The target was phosphatidylethanolamine-binding protein.

Target sequence: MPLTLSSPAFHHNEEIPQKYTCEGTEVSPPLDVSNPPEGTKSFALIVDDPDAPDPKAPKMTWIHWVFYNLPVNVSTIPEKSAAAPAGSLPGLNSWKKIGYGGPCPPIGQHRYFHKLYALDILLPDLKNPGKEKLLDAMKGHILEEATLIGLYQKRKH

Starting binder sequence: QTPEEREADLAEIKRLWAKSKGDNIALLRKIVEVLKRLHGGIDPEDFPDATLPKEVIQLVRIYLGQ

Co-folded model of the target and the binder:
Amino acid sequence: MPLTLSSPAFHHNEEIPQKYTCEGTEVSPPLDVSNPPEGTKSFALIVDDPDAPDPKAPKMTWIHWVFYNLPVNVSTIPEKSAAAPAGSLPGLNSWKKIGYGGPCPPIGQHRYFHKLYALDILLPDLKNPGKEKLLDAMKGHILEEATLIGLYQKRKH
Amino acid sequence: QTPEEREADLAEIKRLWAKSKGDNIALLRKIVEVLKRLHGGIDPEDFPDATLPKEVIQLVRIYLGQ
Repeated sequence: MPLTLSSPAFHHNEEIPQKYTCEGTEVSPPLDVSNPPEGTKSFALIVDDPDAPDPKAPKMTWIHWVFYNLPVNVSTIPEKSAAAPAGSLPGLNSWKKIGYGGPCPPIGQHRYFHKLYALDILLPDLKNPGKEKLLDAMKGHILEEATLIGLYQKRKH
Repeated sequence: QTPEEREADLAEIKRLWAKSKGDNIALLRKIVEVLKRLHGGIDPEDFPDATLPKEVIQLVRIYLGQ
């Protein structure tokens, strides 16, 4: 069975509830991890949006959440995780803050890619890494990855 | 873009933002058009973080390279 990332709050390719966005309380969504490959020592998560600022004219990938060293025995990441789930270390989003930043697309409906990485090591403390520094540190250590995509378009225009 | 034009564009962004209350997509689109004319960065500190919504910060950083 492949590594799977899912959410009890939304299905793959379906809308993220407003609760988890800038139009709600903006807490992190709950996530479930299934079927980690043998040899997994930790997980990392990167949530990003390739459709920023406008899916009809995208200009960059916007980073919403970064964390790493999630313990291998974790199968449930609760909603309203602080900067990072318990036992893990946080990284920087594209607002230059640690922790979760919710969907807040300025134009149109965006895709939010929740990318989970099963790693064969525990990483050293990278001191609030961005996406690229985390990916660089993971190079050669990724056993498997899984993707959960949520959608969001702002209600208030 | 001259320094004078850039300063005028920054002032216009601040004015549009103050009028928009962050919920008016038509004013957001005008802010985007003004940002497109700016070729250098607007520092986010020119707009105190507590007064800018997250979507405007995204637009500023995308179009101004910050």

All structures and binding effects here were model predictions, and experiments might show something different.

With K54M/Q58N/R61L installed, the mutant was predicted to be an inferior binder. All three positions lay on binder helix 3. Lys54 had formed a salt bridge with target Glu26, Gln58 had rested against target Trp62 and Pro106, and Arg61 against target Trp62 and Lys96. The substitutions removed two positive charges and shortened two side chains, but no reliable pose emerged to separate their effects.

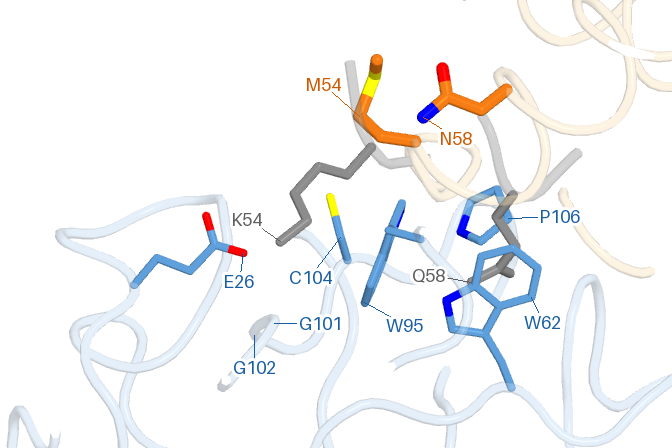
K54M and Q58N, overlaid on the earlier pose near target Glu26, Trp62 and Trp95, with old side chains gray, new ones orange and target residues blue. Throughout, dashed lines are the polar contacts of just the one model drawn; the discussion ignores those that don't recur across predictions.

When Y63R/Q66E was introduced into the baseline, predicted binding was weakened. Near the binder's C-terminus, Tyr63 had leaned on target Lys59, and Gln66 had made a backbone hydrogen bond to target Lys96. Replacing an aromatic ring with a positive charge beside a lysine may have been unfavorable, although the mutant's placement was uncertain.

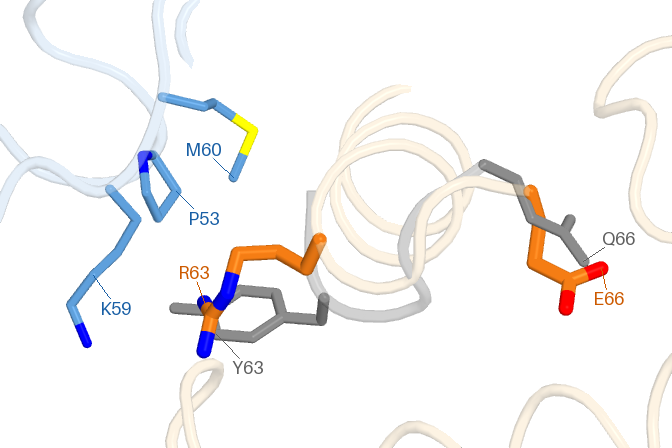
Y63R and Q66E with target Pro53, Lys59 and Met60.

The model suggested that N24Q/I25L/I62T left affinity lower than before. Binder Asn24 had no stable contact and Ile25 only grazed the target, whereas Ile62 on helix 3 nestled among target Ala52, Pro53, Lys59, Met60 and Trp62. A smaller, polar threonine plausibly suited that largely nonpolar pocket less well, but no dependable pose was available to check this.

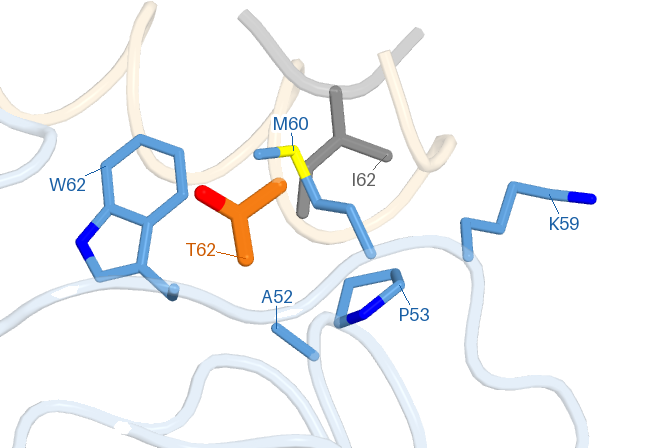
I62T, overlaid on the earlier pose, with target Ala52, Pro53, Met60 and Trp62.

The N24D/R61G mutant was expected to be a poorer binder and could not be placed with confidence. Binder position 24 lay in a loop with no lasting target contact, making Arg61 the likelier source of the loss. Glycine removed the side chain that had lain against target Trp62 and Lys96, and it also tends to destabilize helices.

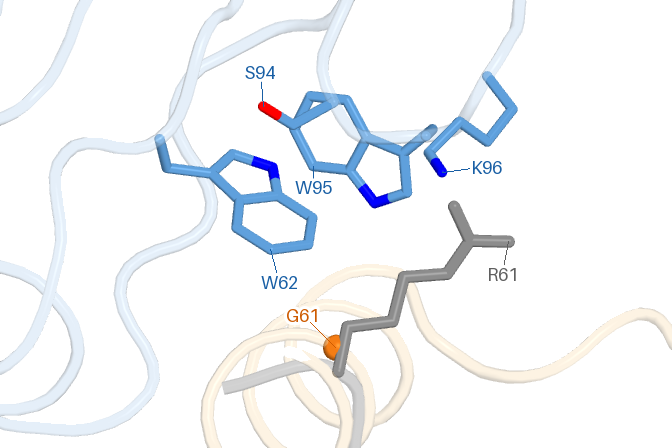
R61G with target Trp62, Trp95 and Lys96.

Introducing Q58E/L59I/R61K weakened computed binding. These conservative substitutions put a negative charge where binder Gln58 had met target Trp62 and Pro106, moved the branch point of Leu59 beside target Pro53 and Pro106, and removed the flat guanidinium group of Arg61. The pose was unresolved, so any of them could have been responsible.

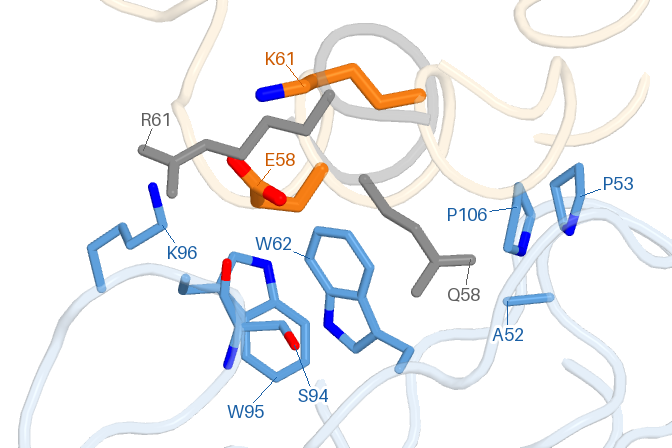
Q58E and R61K, overlaid on the earlier pose, with target Trp62, Lys96 and Pro106.

The model suggested that E7A/A50K/Q58M raised affinity, and this mutant became the baseline. Binder positions 7 (helix 1) and 50 (helix 3) made no persistent target contact before or after. Met58 kept the glutamine's partners, target Trp62 and Pro106, and its flexible, nonpolar side chain probably suited those rings better than an amide. It was not tested alone, however, and binder Lys54, Glu55 and Leu59 each lost some packing.

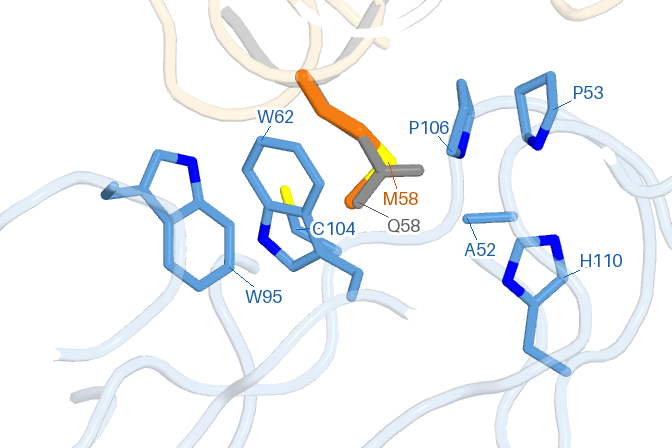
Q58M with target Trp62, Trp95 and Pro106.

With I25N/K54W installed, the design was predicted to bind less well. Asn25 on binder helix 2 gained packing on target Ile107 and a hydrogen bond to the backbone of target Gly108. Trp54 reached target Cys104 but gave up the lysine's salt bridge to target Glu26 and its contacts with target Trp95. Binder Ile57 also left Trp95, suggesting that the bulky ring disturbed the fit there.

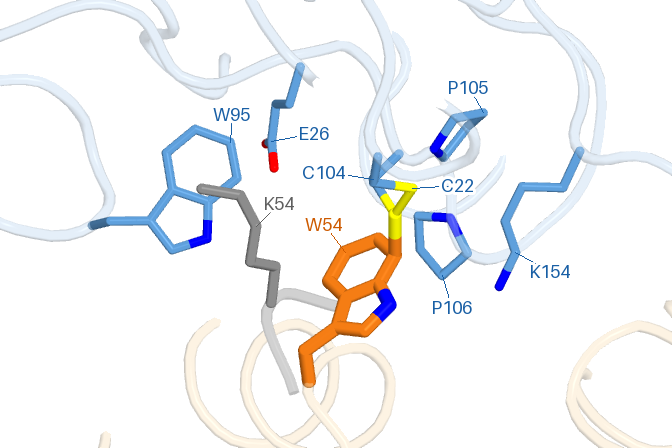
K54W with target Glu26, Trp95 and Cys104.

When R29H/K54S/R61Q was introduced, modelled binding was greatly weakened, and no trustworthy pose remained. In the baseline, binder Arg29 touched target Ile107, Lys54 paired with target Glu26, and Arg61 lay against target Trp62, Trp95 and Lys96 while hydrogen bonding to the backbone of target Ser94. Shortening all three long, basic side chains may have removed too much contact at once.

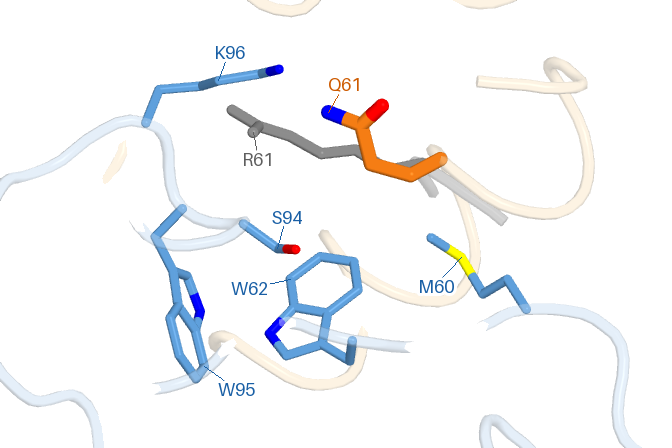
R61Q with target Trp62, Ser94, Trp95 and Lys96.

The model put affinity far lower after D23S/K54Y/R61L. Binder Asp23, in a loop, had only brushed the target's C-terminal tail. Tyrosine brought another large ring to position 54, and leucine lacked the reach and hydrogen bonding of Arg61. These two seemed the likelier causes, though the mutant had no well-defined pose.

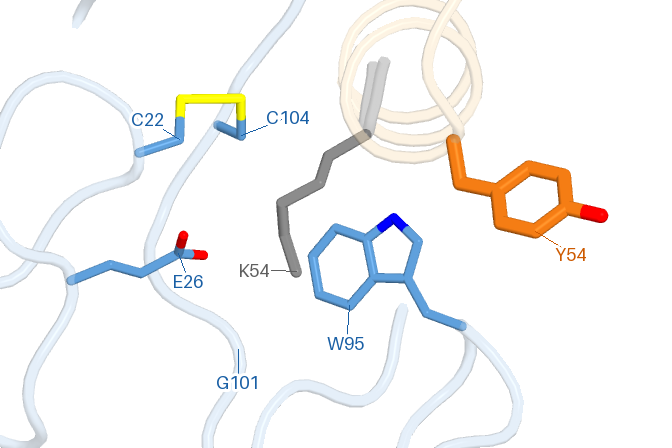
K54Y, overlaid on the earlier pose, with target Glu26, Trp95 and Cys104.

With D23K/M58Q/R61G installed, the mutant was predicted to be a far inferior binder. It reversed a peripheral charge, returned an amide to the site against target Trp62 and Pro106, and deleted the Arg61 side chain. Its placement was uncertain, but weakening two neighboring helical turns that both met target Trp62 was a plausible explanation.

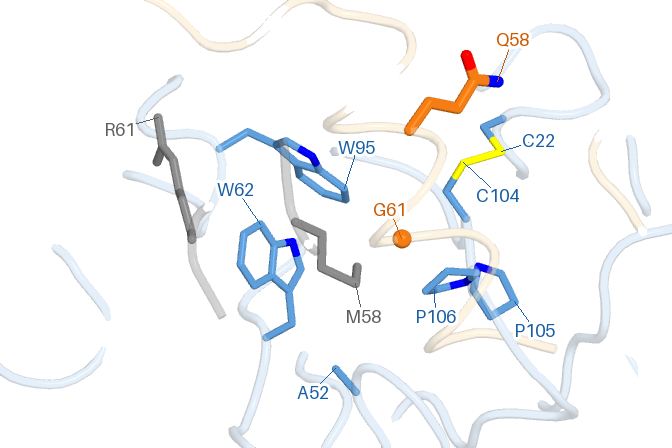
M58Q and R61G, overlaid on the earlier pose, with target Trp62, Trp95 and Pro106.

When K54L/I57E was introduced into the baseline, predicted binding was greatly improved, and both substitutions were carried forward. Leu54 lost the salt bridge to target Glu26 but kept its packing and backbone hydrogen bond with target Trp95. Glu57 lay against that tryptophan, as the isoleucine had.

The binder also shifted. Its loop residue His39 gained a hydrogen bond to target Asp54, and its Asp46 gained a backbone hydrogen bond to target Lys154 and a salt bridge to target Lys156, while Arg61 lost its bond to target Ser94. The local contacts did not explain the gain, which may have come from this new seating.

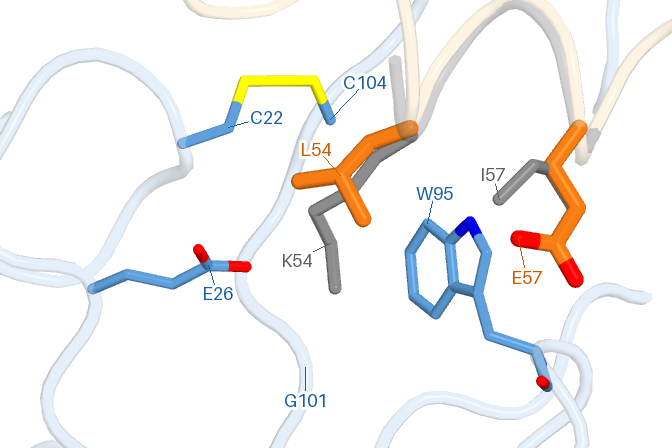
K54L and I57E with target Glu26, Trp95 and Cys104.

The model suggested that E57G/I62T left affinity much lower than before. Gly57 no longer reached target Trp95, and Thr62 kept target Pro53, Lys59 and Met60 but lost Ala52 and Trp62. Binder Leu54 and Met58 also lost interactions with Trp95. Trimming both side chains appeared to loosen the hold of helix 3 on the two tryptophans.

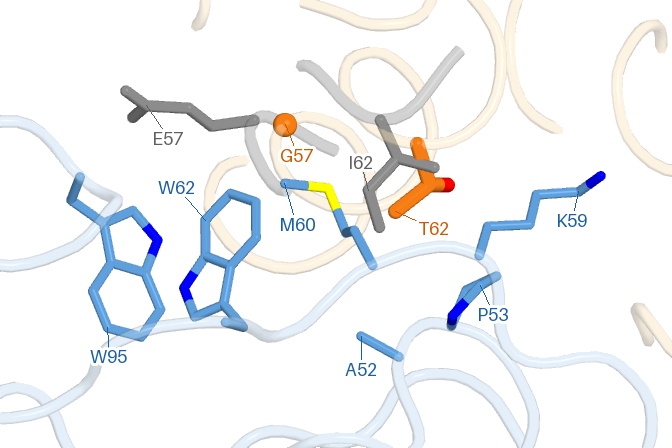
I62T and E57G with target Ala52, Pro53, Trp62 and Trp95.

The E57I/I62L mutant was expected to be a much poorer binder and had no reliable pose. It restored the original isoleucine beside target Trp95 and placed an isomer of Ile62 in the pocket by target Pro53 and Trp62. Since leucine is similarly hydrophobic, the result pointed to the pocket's shape, the loss of Glu57, or both.

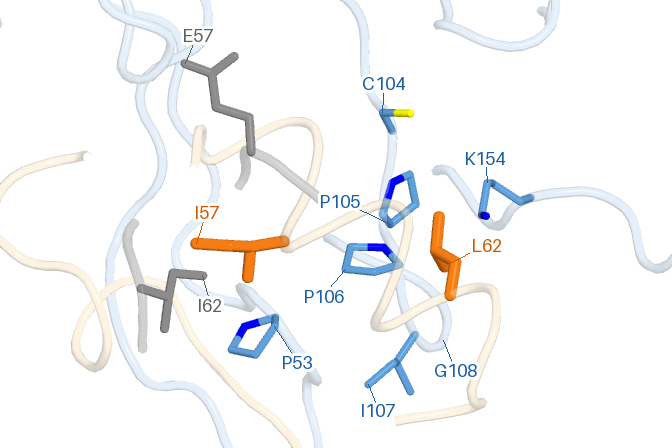
I62L and E57I, overlaid on the earlier pose, with target Pro53, Pro106 and Ile107.

Introducing E57R/I62L/Y63W sharply weakened computed binding. It reversed the charge next to target Trp95, again reshaped binder position 62, and enlarged the ring that had rested on target Lys59. With no settled pose, and with the other two positions already implicated, little could be learned about Trp63 itself.

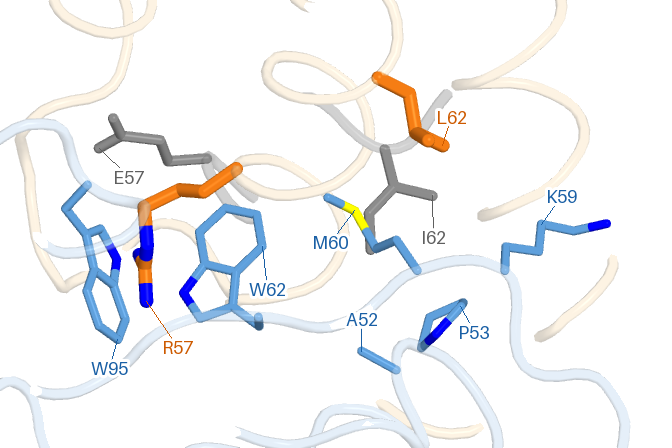
I62L and E57R with target Pro53, Met60, Trp62 and Trp95.

The model put affinity far lower with I42W/I62F. Binder Ile42, in a loop, had contacted target Ile107, while Ile62 had filled the pocket by target Ala52, Pro53 and Trp62. Large, rigid rings may have crowded either site, although the complex was too uncertain to show a clash.

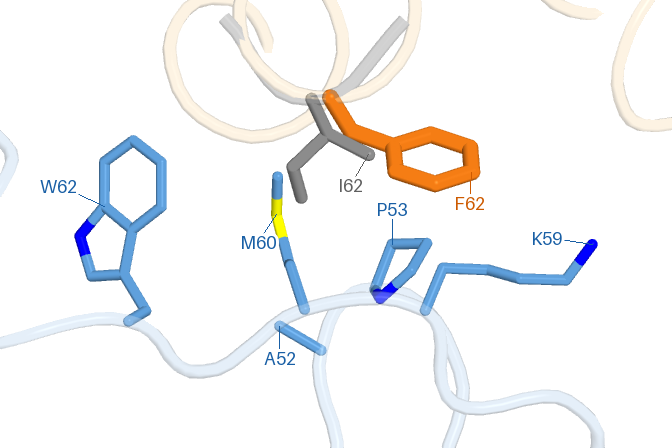
I62F with target Ala52, Pro53, Met60 and Trp62.

With E57W/L59I installed, the design was predicted to bind much less well and lacked a dependable pose. A bulky indole replaced the glutamate against target Trp95, and a β-branched residue, less favorable in helices, replaced binder Leu59 against target Pro53 and Pro106. Either could have disturbed the seating of helix 3.

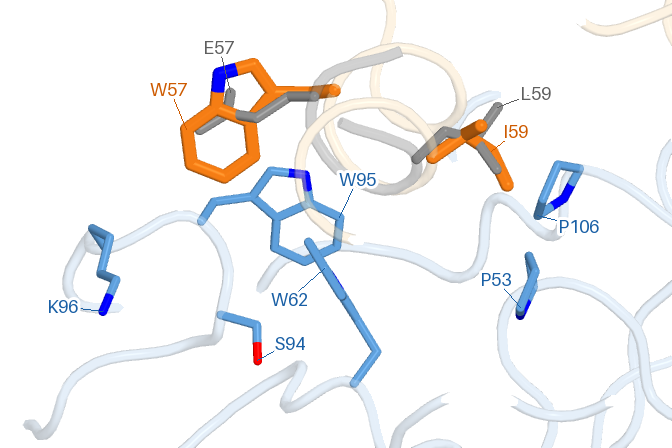
L59I and E57W with target Pro53, Trp95 and Pro106.

When N24D/E33V/L54K was introduced, predicted binding was improved, and the mutant became the baseline. Binder Asp24 and Val33 (helix 2) made no stable target contacts. Lys54 recovered the salt bridge to target Glu26 while keeping its interactions with target Trp95, and binder Thr51 moved from target Cys104 to Glu23. The restored ion pair was the likeliest benefit. This also suggested that the earlier K54L/I57E gain owed more to Glu57, though neither was tested alone.

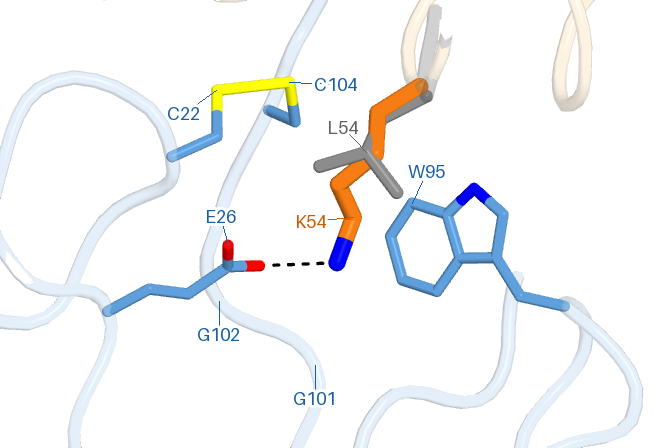
L54K with target Glu26, Trp95 and Cys104.

The model suggested that E55L/R61S lowered affinity. Leu55 on helix 3 added packing on target Pro106 but could not keep the glutamate's salt bridge to target Lys154. Ser61 still touched target Trp62 but no longer reached Lys96, and binder Ile62 lost its contact with Trp62. The extra nonpolar contact and the relief of like charges at Lys96 apparently did not offset these losses.

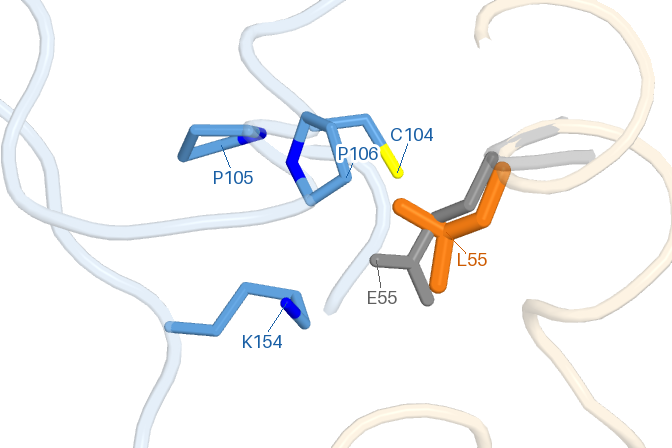
E55L with target Cys104, Pro106 and Lys154.

With F47W/K50V/E57N installed, the mutant was predicted to be a far inferior binder. In the binder loop, Trp47 lost the phenylalanine's contact with target Pro106. Val50 could not make the lysine's hydrogen bonds to the backbone of target Glu23 and Gly24, though Asn57 still lay against target Trp95. The pose shifted, separating binder His39 from target Asp54 and binder Ile42 from target Ile107, so the cost seemed to spread well beyond the substituted sites.

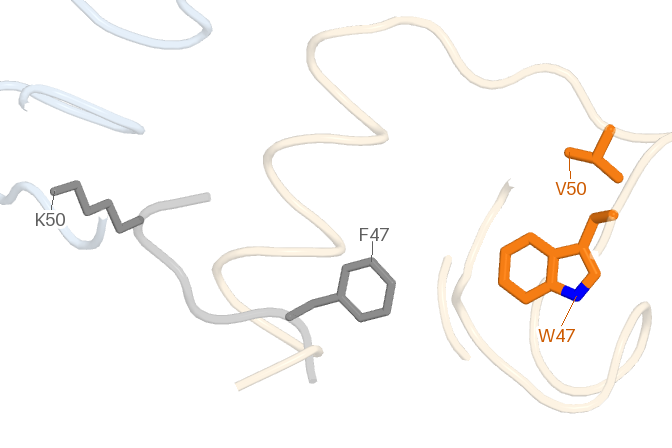
K50V and F47W, with the old binder overlaid on the new pose and no target residue near enough to draw.

The best design overall was the baseline left by N24D/E33V/L54K, which differed from the start by E7A/N24D/E33V/A50K/I57E/Q58M. It was predicted to bind far better than the starting binder, with a confidently modelled interface.

Final binder sequence: QTPEERAADLAEIKRLWAKSKGDDIALLRKIVVVLKRLHGGIDPEDFPDKTLPKEVEMLVRIYLGQ

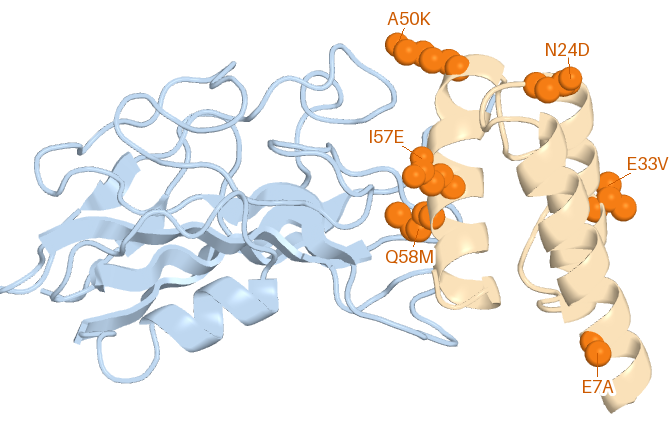
The final complex, with the target pale blue, the binder pale orange and side chains that differ from the start as orange spheres.

Overall, the predictions favored a helix laid across target Trp62, Trp95, Pro53 and Pro106, with nonpolar side chains at its center. These were a flexible methionine at binder position 58, leucine at 59 and isoleucine at 62, with Tyr63 against target Lys59. Every mutant carrying threonine, leucine or phenylalanine at 62 fared worse, as did those with a polar residue replacing 58 or isoleucine at 59.

Around that center, the predictions favored long, charged side chains on the binder: Lys50 toward the backbone of target Glu23 and Gly24, Lys54 toward target Glu26, Glu55 toward target Lys154, Glu57 against target Trp95, and Arg61 across target Trp62 and Lys96. Leucine was tolerated at 54, so that salt bridge looked helpful but not essential. No mutant that replaced Glu57 or Arg61 improved, despite the positive charge near Arg61. The binder loop added support through His39, Ile42, Asp46 and Phe47, which met target Asp54, Ile107, Lys154 and Pro106, respectively.

The changes to avoid, according to the predictions, were larger aromatic rings at binder positions 42, 47, 54, 57 and 62, and glycine or other short side chains at 54, 57 and 61. Because every mutant combined several substitutions, these preferences remained inferences from recurring patterns.